A minibinder against a Sphingobacteriaceae putative carbohydrate metabolism domain-containing protein

Target sequence: MLPALFTGCIKKALPNIEADILSVVSREGDFFADPVVTNKEVKLFVDDQKVDVKAYVFAFTLSRGASSVPQSGSVQDFTEPVVYTVTSENGEFSKKYTVTMTDERVTFMPLEYDFENYVIHDKNKYTEFFHLRDGRRQDTWDSGNAGFVFSISPITKKQPALYPMQFSTTVHSGETAVKLETKSTGTFGAGAKKPIAAGNIFMGEFDAGNVMGDPLQSTHFGRPIEGAPDSFSGFYHYTPGKQVIDHNSRPMANAKDTCSIVAVLFDADELKSRTKVDYLDGTNLLTDKSIVATALLYDGEAAAAKDFKAFDIPFKYVKVPEVEGFAGGKYKLAIVLSASKNGDIFQGAVGSVLLVDDIKITIK

Starting binder: RRRRFRRRARFRDDDGDSFTLGPDDLVLEVDLDRGLVVYDRDDGEIIAEEDAPEEVDEDFDPEDFAEYFRAFRPFFRERLRER

The two are predicted to dock like this:
């Protein structure tokens, strides 16, 4: 009686259900940085002076048995993002990839801020903070100071102390800290229903183009971050002003002004694909669906001592970020600091002062 | 109620600088000691004013006045219309 060793080794593999772009097929010299492939996005880093972006051959590999429309290696116009629909071998699953071509090199934000480097604007005399990276100025921060110039009478002798964002020699460490002071916009500003300008500093750029018409859209928030942030820490000292007023300059009895110390991590690639801009602004900083994580501190209490108070705020994640996306600048962090939490609706107390020093972002 | 133009012209006497920047019915005048005044060209009525600052920049750039006036022109026109 023979033992029944029957090895029927012919079996059919089940059709693949995966619908992924696995890798980019590099043509020699096309990319100045490695392409970034995430779950639904591909970013190509090309010098648009060296390639014809209007007729580019983009080639890639797929999950086994998957197909793509447009096909791998087809000629496409990358002046705008191109959408590729990848379909699994079994035909039941599909995924849309947004493929973006850029000539912008990613410059990541520093993770520590001691506020020791500043200049005074030559004409307007306001403070501008910066970092030195390899001996070159990096402008991570901006403020509403350029817009506040319009609240200063043209015959006023300008100086740093007139502006909502200043340097301070009252510090936690080193020589200087940032001073955020809520200011009156004067009689004409009050008549325009904008009686205060909150002391603020933020990561991003201020667009002075139509500050009188669309002030919430003048602040463009976000800088690329190199990895997923874990905590937001630093030192602050707050003194609320005496009297909160609303946008009509009416006193708000029993109201106390409140500072705001906020960090928002967001998916700038998703934001850009949906809204055509890669920044948050005053209309959506805390509400946009591109938000991945937040770290928030609000404090209305006057400091009891002269010493700075420490803060250490863990990031609260509402989405799981794609680790590969950080290298391509997919994720941006917006740090937004304000002496008046409601300054975006022109409500606050003149003389509210927030001092901040020695900010640190810890990466996981 | 209309004001006499002679009284409006006193903001333009020899002890200060005056700049007329309004293309329409509005005039912005400056007196380095007294401040800024916006008035209706036709009847001289003051529609907005701001006191002189504690520290004056005697070397101010006249183009800064044009920018300042343009930034606040919608407010000045609203005040004129409400009269």
């Amino acid at each position: 009686m023979l033992p029944a060793l029957f090895t029927g080794c012919i079996k059919k593999a089940l059709p693949n259900i995966e619908a992924d772009i696995l890798s980019v097929v590099s043509r020699e010299g096309d990319f100045f940085a490695d392409p970034v492939v995430t779950n639904k996005e591909v970013k190509l880093f090309v010098d648009d002076q060296k390639v014809d972006v209007k007729a580019y051959v983009f080639a890639f590999t797929l999950s086994r048995g998957a197909s793509s429309v447009p096909q791998s290696g087809s000629v496409q116009d990358f002046t705008e993002p191109v959408v590729y629909t990848v379909t699994s071998e079994n035909g039941e699953f599909s995924k849309k990839y947004t493929v973006t071509m850029t000539d912008e090199r990613v410059t990541f934000m520093p993770l520590e801020y001691d506020f020791e480097n500043y200049v005074i604007h030559d004409k307007n005399k306001y403070t501008e903070f910066f970092h030195l990276r390899d001996g070159r100025r990096q402008d991570t921060w901006d403020s509403g100071n350029a817009g506040f110039v319009f609240s200063i009478s043209p015959i006023t002798k300008k100086q740093p102390a007139l502006y909502p964002m200043q340097f301070s020699t009252t510090v936690h460490s080193g020589e200087t800290a940032v001073k955020l002071e809520t200011k009156s916009t004067g009689t004409f500003g009050a008549g325009a229903k904008k009686p205060i300008a909150a002391g603020n500093i933020f990561m991003g750029e201020f667009d002075a183009g139509n500050v009188m018409g669309d002030p919430l859209q003048s602040t463009h928030f976000g800088r690329p971050i190199e990895g997923a942030p874990d905590s937001f820490s630093g030192f602050y000292h707050y003194t609320p002003g005496k009297q909160v007023i609303d946008h009509n300059s009416r006193p708000m009895a029993n109201a106390k002004d409140t500072c705001s110390i906020v960090a928002v991590l967001f998916d700038a690639d998703e934001l850009k694909s949906r809204t055509k801009v890669d920044y948050l602004d005053g209309t959506n900083l805390l509400t946009d669906k591109s938000i991945v994580a937040t770290a928030l501190l609000y404090d209305g209490e006057a400091a009891a001592a002269k010493d700075f108070k420490a803060f250490d705020i863990p990031f609260k994640y509402v989405k799981v970020p794609e680790v590969e996306g950080f290298a391509g600048g997919k994720y941006k962090l917006a740090i937004v600091l304000s002496a008046s939490k409601n300054g975006d609706i022109f409500q606050g107390a003149v003389g509210s002062v927030l001092l901040v020093d020695d900010i640190k972002i810890t990466i996981k | 109620r209309r004001r006499r133009f002679r009284r409006r012209a006193r903001f333009r006497d020899d002890d200060g600088d005056s700049f007329t920047l309004g293309p329409d019915d509005l005039v912005l005048e400056v007196d380095l000691d007294r401040g800024l005044v916006v008035y209706d060209r036709d009847d001289g009525e003051i529609i907005a004013e701001e006191d002189a600052p504690e520290e004056v920049d005697e070397d101010f750039d006249p183009e800064d006045f044009a920018e300042y006036f343009r930034a606040f022109r919608p407010f000045f026109r609203e005040r004129l219309r409400e009269r």

All structures and changes in binding described here were predicted by computer, and none was measured in the laboratory.

Trial 1. The starting binder received p.Pro23Asp, p.Leu32Arg, p.Phe72Tyr and p.Phe75Leu. Of its loop residues, Pro23 had no lasting target contact and Leu32 lay against target Ile155. In its helix, Phe72 met target Phe150, Phe188 and Met212, and Phe75 met target Phe188 and Gly191. The variant was predicted to be far better able to bind and became the incumbent. Tyr72 kept the old ring's partners and added a hydrogen bond to the backbone of target Phe150, while Leu75 retained the contacts of Phe75. Asp23 and Arg32 made no steady contact, and binder Phe60 lost target Ile155. The added hydrogen bond may have contributed, but no mutation was tested alone.

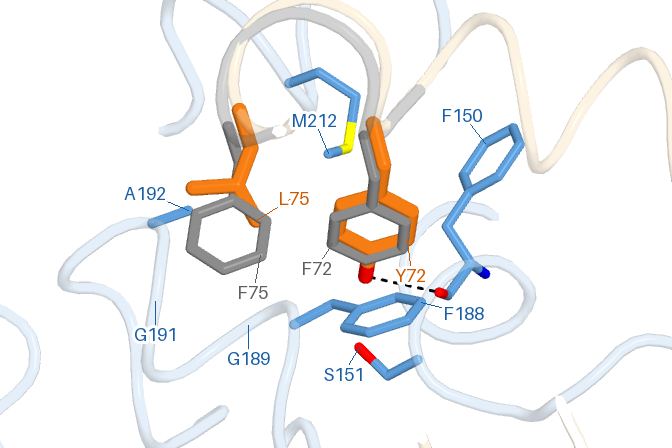
The p.Phe72Tyr and p.Phe75Leu sites near target Phe150, Phe188, Gly191 and Met212, with old side chains gray, new ones orange and target residues blue. These views use one predicted model apiece and draw its polar contacts as dashes; the description keeps to bonds found in a majority of the models.

Trial 2. The mutations were p.Pro53Tyr, p.Asp57Ser and p.Ala71Leu. Pro53, in a binder loop, had rested on target Ile155 and Thr156, and Asp57 had shared a backbone hydrogen bond with Ile155. Helical Ala71 had faced target Phe150 and Met212. With these in place, predicted binding was far weaker, and the incumbent stayed. Ser57 preserved the backbone bond and Leu71 kept the same partners, but Tyr53 found no stable contact. Binder Val30 and Glu50 lost contacts, while Leu36 and Phe60 gained some. Losing the compact, rigid proline may have loosened the fit around the target loop.

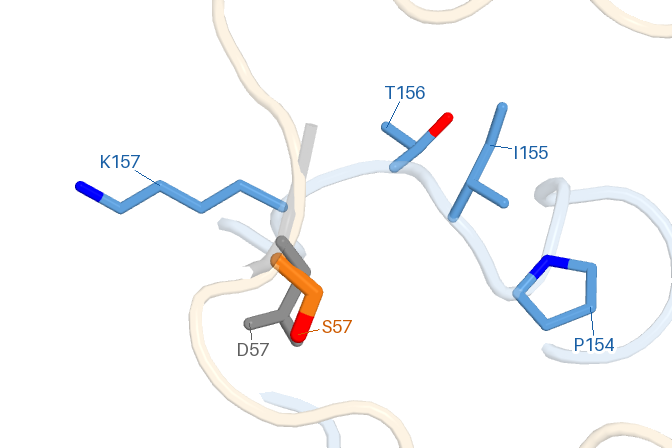
The p.Asp57Ser site beside target Pro154, Ile155, Thr156 and Lys157.

Trial 3. This trial combined p.Glu50Asn, p.Glu55Trp, p.Asp64Tyr and p.Phe76Met. Strand residue Glu50 and helix residue Phe76 had both touched target Phe188. Loop residue Glu55 had bonded backbone to backbone with target Lys157, and helical Asp64 had formed a salt bridge with target Lys123. The mutations greatly weakened modelled binding and were discarded. The binder adopted a different pose, with Trp55 against target Ala146, Phe150, Ala208, Val211 and Met212 and hydrogen-bonded to the Ala146 backbone. Tyr64 moved to target Phe188 and Met212, Met76 reached target Pro154, and Asn50 only grazed the surface. The new aromatic contacts apparently did not compensate for the original arrangement.

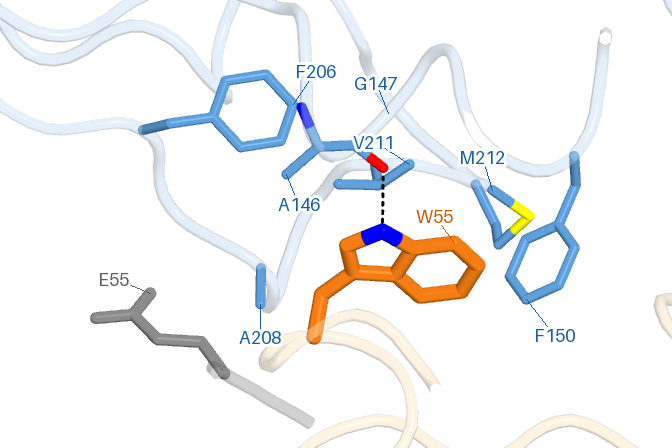
The p.Glu55Trp site near target Ala146, Phe150, Val211 and Met212, with the old binder laid onto the new pose.

Trial 4. The binder took p.Ala48Glu, p.Glu67Ala and p.Phe76Ile. Ala48, on a strand, and Phe76 had both contacted target Phe188, while helical Glu67 had brushed target Phe150. The prediction was impaired binding, so the incumbent was retained. Glu48 still met Phe188, but Ile76 scarcely reached it and Ala67 had no steady partner. Binder Glu50 and Leu75 also left Phe188, although Val38 arrived there. A charge beside this nonpolar ring, or the shorter reach of isoleucine, could have accounted for the decline.

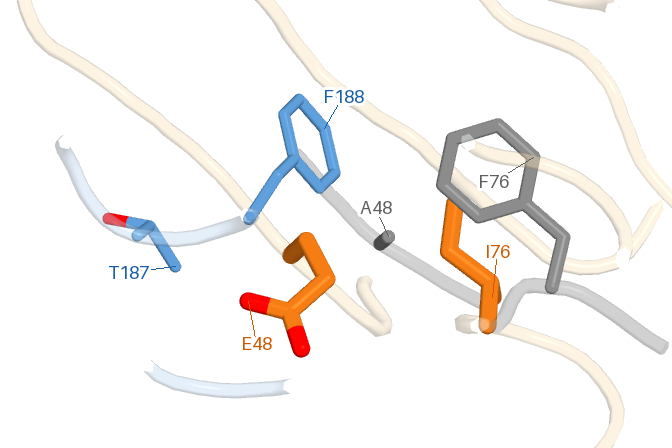
The p.Ala48Glu and p.Phe76Ile sites beside target Thr187 and Phe188.

Trial 5. The mutations were p.Pro53Val, p.Tyr72Arg and p.Leu75Thr. Pro53 had lain against target Ile155 and Thr156. Tyr72 had covered target Phe150, Phe188 and Met212 and bonded to the Phe150 backbone, and Leu75 had met target Phe188 and Gly191. The combination was expected to destabilize the complex severely and was dropped. The binder could not be placed reliably, so there were no new contacts to interpret. Charged arginine and polar threonine were plausibly poor matches for this hydrophobic patch, though the proline was lost as well.

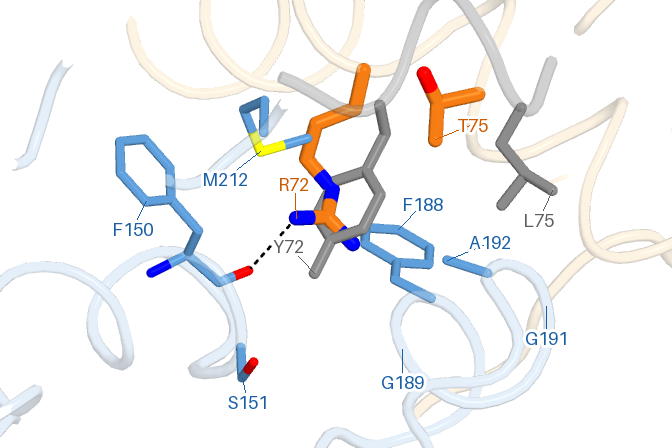
The p.Tyr72Arg and p.Leu75Thr sites with target Phe150, Phe188, Gly191 and Met212.

Trial 6. This trial introduced p.Glu49Gln, p.Glu55Leu and p.Tyr68Val. Strand residue Glu49 had skimmed target Thr187 and Phe188, Glu55 had made the backbone bond with target Lys157, and helical Tyr68 had leaned on target Pro154 and Phe188. The variant was predicted to be better able to bind and became the incumbent. Leu55 and Val68 preserved their predecessors' contacts, and Gln49 formed a backbone hydrogen bond with target Thr187. Binder Glu50 also bonded to Thr187 and touched target Gly186, and binder Leu36 reached Phe188, although Tyr72 lost its hydrogen bond. Closer engagement of the binder strand around Thr187 may have explained the gain.

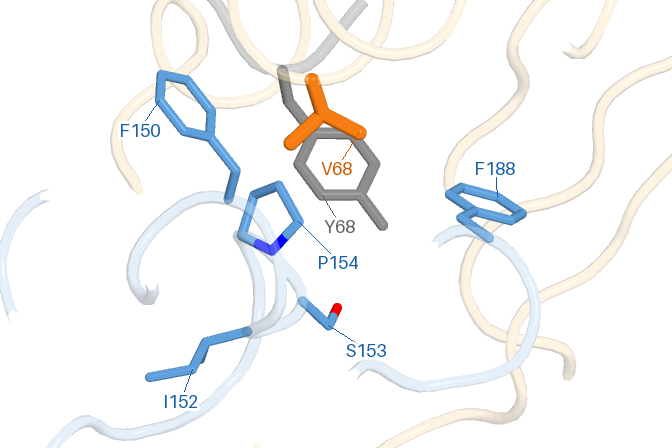
The p.Tyr68Val site near target Phe150, Pro154 and Phe188.

Trial 7. Three binder loop positions changed through p.Phe11Val, p.Asp57Tyr and p.Asp61Tyr. Phe11 had touched target Ile155. Asp57 had bonded to the Ile155 backbone and lain against target Lys157, and Asp61 had formed a salt bridge with target Lys123. With these mutations, computed binding was far weaker than for the incumbent, which stood. No dependable pose emerged. Removing two negative charges beside the target's lysines was a possible cause, as were the bulk of the tyrosines and the loss of the Phe11 ring.

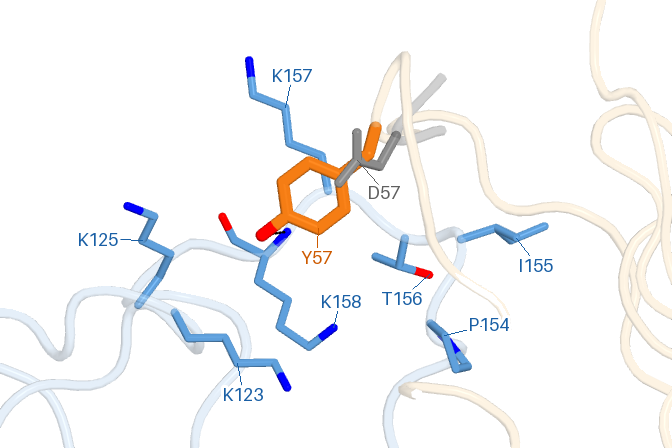
The p.Asp57Tyr site near target Lys123, Ile155, Lys157 and Lys158.

Trial 8. The mutation p.Leu28Phe was combined with two reversions, p.Gln49Glu and p.Val68Tyr. Strand residue Leu28 had no persistent target contact, Gln49 had made the backbone bond with target Thr187, and Val68 had touched target Pro154 and Phe188. The set strengthened predicted binding and was carried forward as the incumbent. Tyr68 kept both partners, Glu49 returned to a glancing contact, and Phe28 stayed off the interface. Binder Tyr72 regained its hydrogen bond and Val38 reached Phe188, while Asp64, Phe65 and Leu75 each shed a contact. Phe28 may have acted through the binder's own fold, but the contacts did not settle this. Gln49 and Val68 were evidently dispensable here, leaving Leu55 as the only survivor from trial 6.

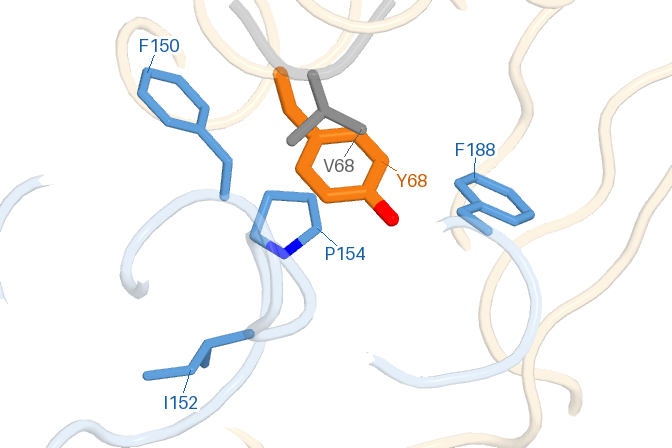
The p.Val68Tyr site near target Phe150, Pro154 and Phe188.

Trial 9. The mutations were p.Ala48Leu, p.Glu50Leu and p.Arg79Ser. Ala48 had adjoined target Phe188. Glu50 had extended along target Gly186, Thr187 and Phe188, hydrogen-bonding to Thr187, including its backbone. Helical Arg79 had only brushed target Gly191. The prediction was greatly impaired binding, and the variant was set aside. It had no trustworthy placement on the target. A leucine side chain could not supply the hydrogen bonds of glutamate, and the extra bulk at position 48 may have crowded Phe188.

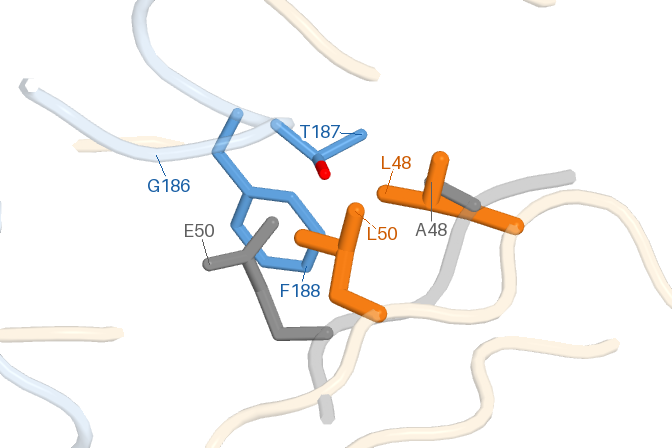
The p.Glu50Leu and p.Ala48Leu sites beside target Gly186, Thr187 and Phe188, with the variant laid onto the earlier design's pose.

Trial 10. This trial brought together p.Glu50Tyr, p.Asp51Glu, p.Pro53Asn and p.Tyr72Gly. Glu50 had bonded to target Thr187, while its strand neighbour Asp51 had no steady partner. Pro53 had met target Ser153, Ile155 and Thr156, and Tyr72 had spanned target Phe150, Phe188 and Met212. The changes were computed to destabilize the complex greatly, so the incumbent remained. The pose shifted, and Tyr50 bonded to the target Phe150 backbone while touching Phe150, Ser151, Ser153 and Phe188. Gly72 and Glu51 made only marginal contact, and Asn53 none that lasted. Binder Leu36 and Val38 left Phe188. Tyr50 seemed to take over part of the role of Tyr72 without making up for the other losses.

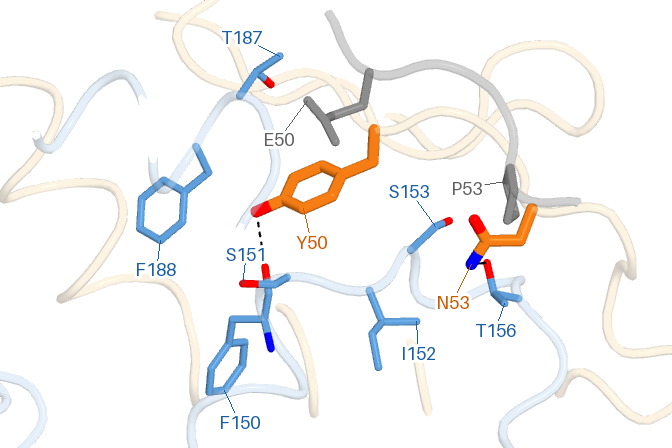
The p.Glu50Tyr and p.Pro53Asn sites near target Phe150, Ser153, Thr156, Thr187 and Phe188.

Trial 11. The binder received p.Asp31Leu, p.Ala71Gly and p.Leu75Ala. Strand residue Asp31 had grazed target Ile155, Ala71 had met target Phe150 and Met212, and Leu75 had rested on target Ala192. The variant was predicted to be far less able to bind and was not kept. Ala75 still touched Ala192, but Gly71 retained only a faint contact with Met212, and Leu31 had no steady partner. The salt bridge from binder Asp64 to target Lys158 disappeared. The smaller side chains probably buried less nonpolar surface, and glycine may also have destabilized the helix.

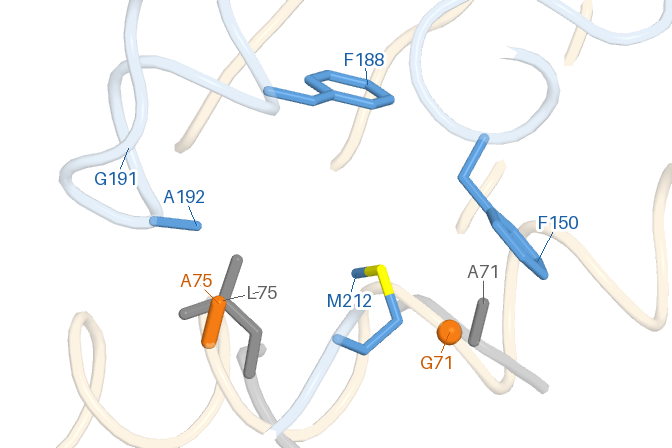
The p.Ala71Gly and p.Leu75Ala sites near target Phe150, Ala192 and Met212.

Trial 12. The mutations were p.Gly22Ser, p.Leu55Glu and p.Tyr72Asn. Strand residue Gly22 had no lasting target contact. Leu55 had lain against target Lys157 and shared a backbone bond with it, and Tyr72 had covered the hydrophobic patch while bonding to target Phe150. With these in place, expected binding was weaker, and the incumbent was unchanged. Glu55 and Asn72 kept their hydrogen bonds but lost their packing, and Ser22 remained uninvolved. Binder Asp64 again lost target Lys158. This suggested that the hydrogen bonds could not substitute for nonpolar contact at one or both positions.

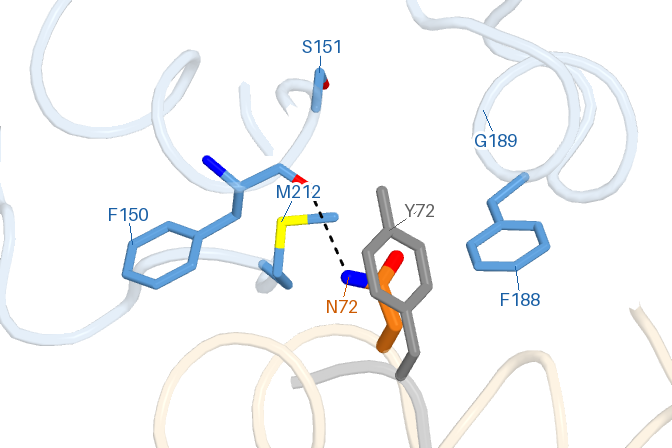
The p.Tyr72Asn site near target Phe150, Phe188 and Met212.

Trial 13. The binder loops took p.Phe11Tyr, p.Arg32Gln and p.Val56Tyr. Phe11 had rested on target Ile155, Arg32 had brushed it, and Val56 had lightly touched both Ile155 and target Lys157. The mutations weakened predicted binding and were not adopted. Tyr56 settled against Ile155, but Tyr11 lost steady contact and Gln32 remained peripheral. The bridge from binder Asp64 to target Lys158 was again absent. Tyr56 may have displaced the ring at position 11, although the contacts gave no clear explanation.

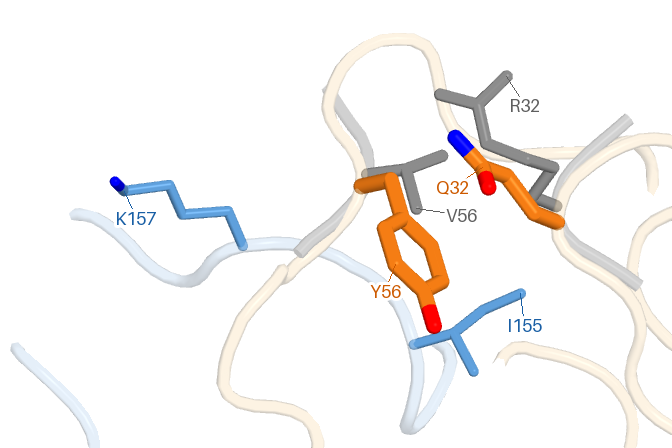
The p.Val56Tyr and p.Arg32Gln sites beside target Ile155 and Lys157.

The best design overall came from trial 8 and carried p.Pro23Asp, p.Leu28Phe, p.Leu32Arg, p.Glu55Leu, p.Phe72Tyr and p.Phe75Leu. Its interface was modelled with confidence, and its predicted binding was far better than that of the starting binder.

Final binder: RRRRFRRRARFRDDDGDSFTLGDDDLVFEVDRDRGLVVYDRDDGEIIAEEDAPELVDEDFDPEDFAEYFRAYRPLFRERLRER

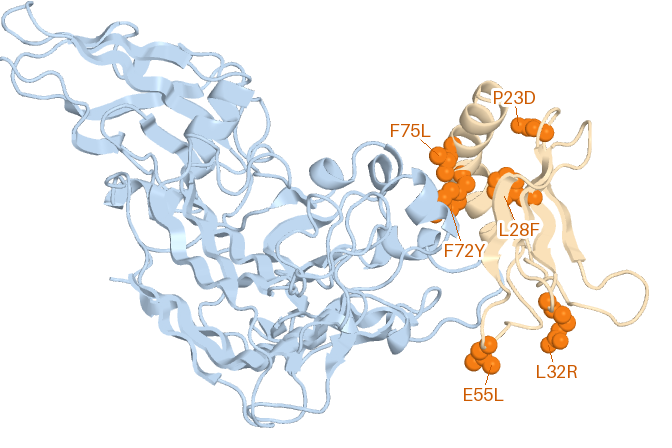
The whole final complex, with the target pale blue, the binder pale orange and side chains that differ from the start as orange spheres.

The predictions favored nonpolar cover for target Phe150, Phe188, Ala192 and Met212, though mutations always came in groups and single preferences remained inferences. On the binder, this meant an aromatic residue at 72, preferably tyrosine bonding to the Phe150 backbone, supported by Tyr68, Ala71, Leu75 and Phe76. Binder Leu36, Val38 and a small Ala48 surrounded Phe188, and Glu50 supplied hydrogen bonds to target Thr187.

Along the target loop from Ser153 to Lys158, the predictions favored binder Pro53, nonpolar Phe11, Val30, Phe60 and Phe65, and backbone hydrogen bonds from Leu55 and Asp57. Acidic binder residues 61 and 64 paired with target Lys123, and 64 also with Lys158. Changes to avoid, on this evidence, were replacing Pro53 or Glu50, enlarging Ala48, removing the ring at 72 or 76, shrinking 71 and 75, and trading the aspartates near the target's lysines for bulky aromatics.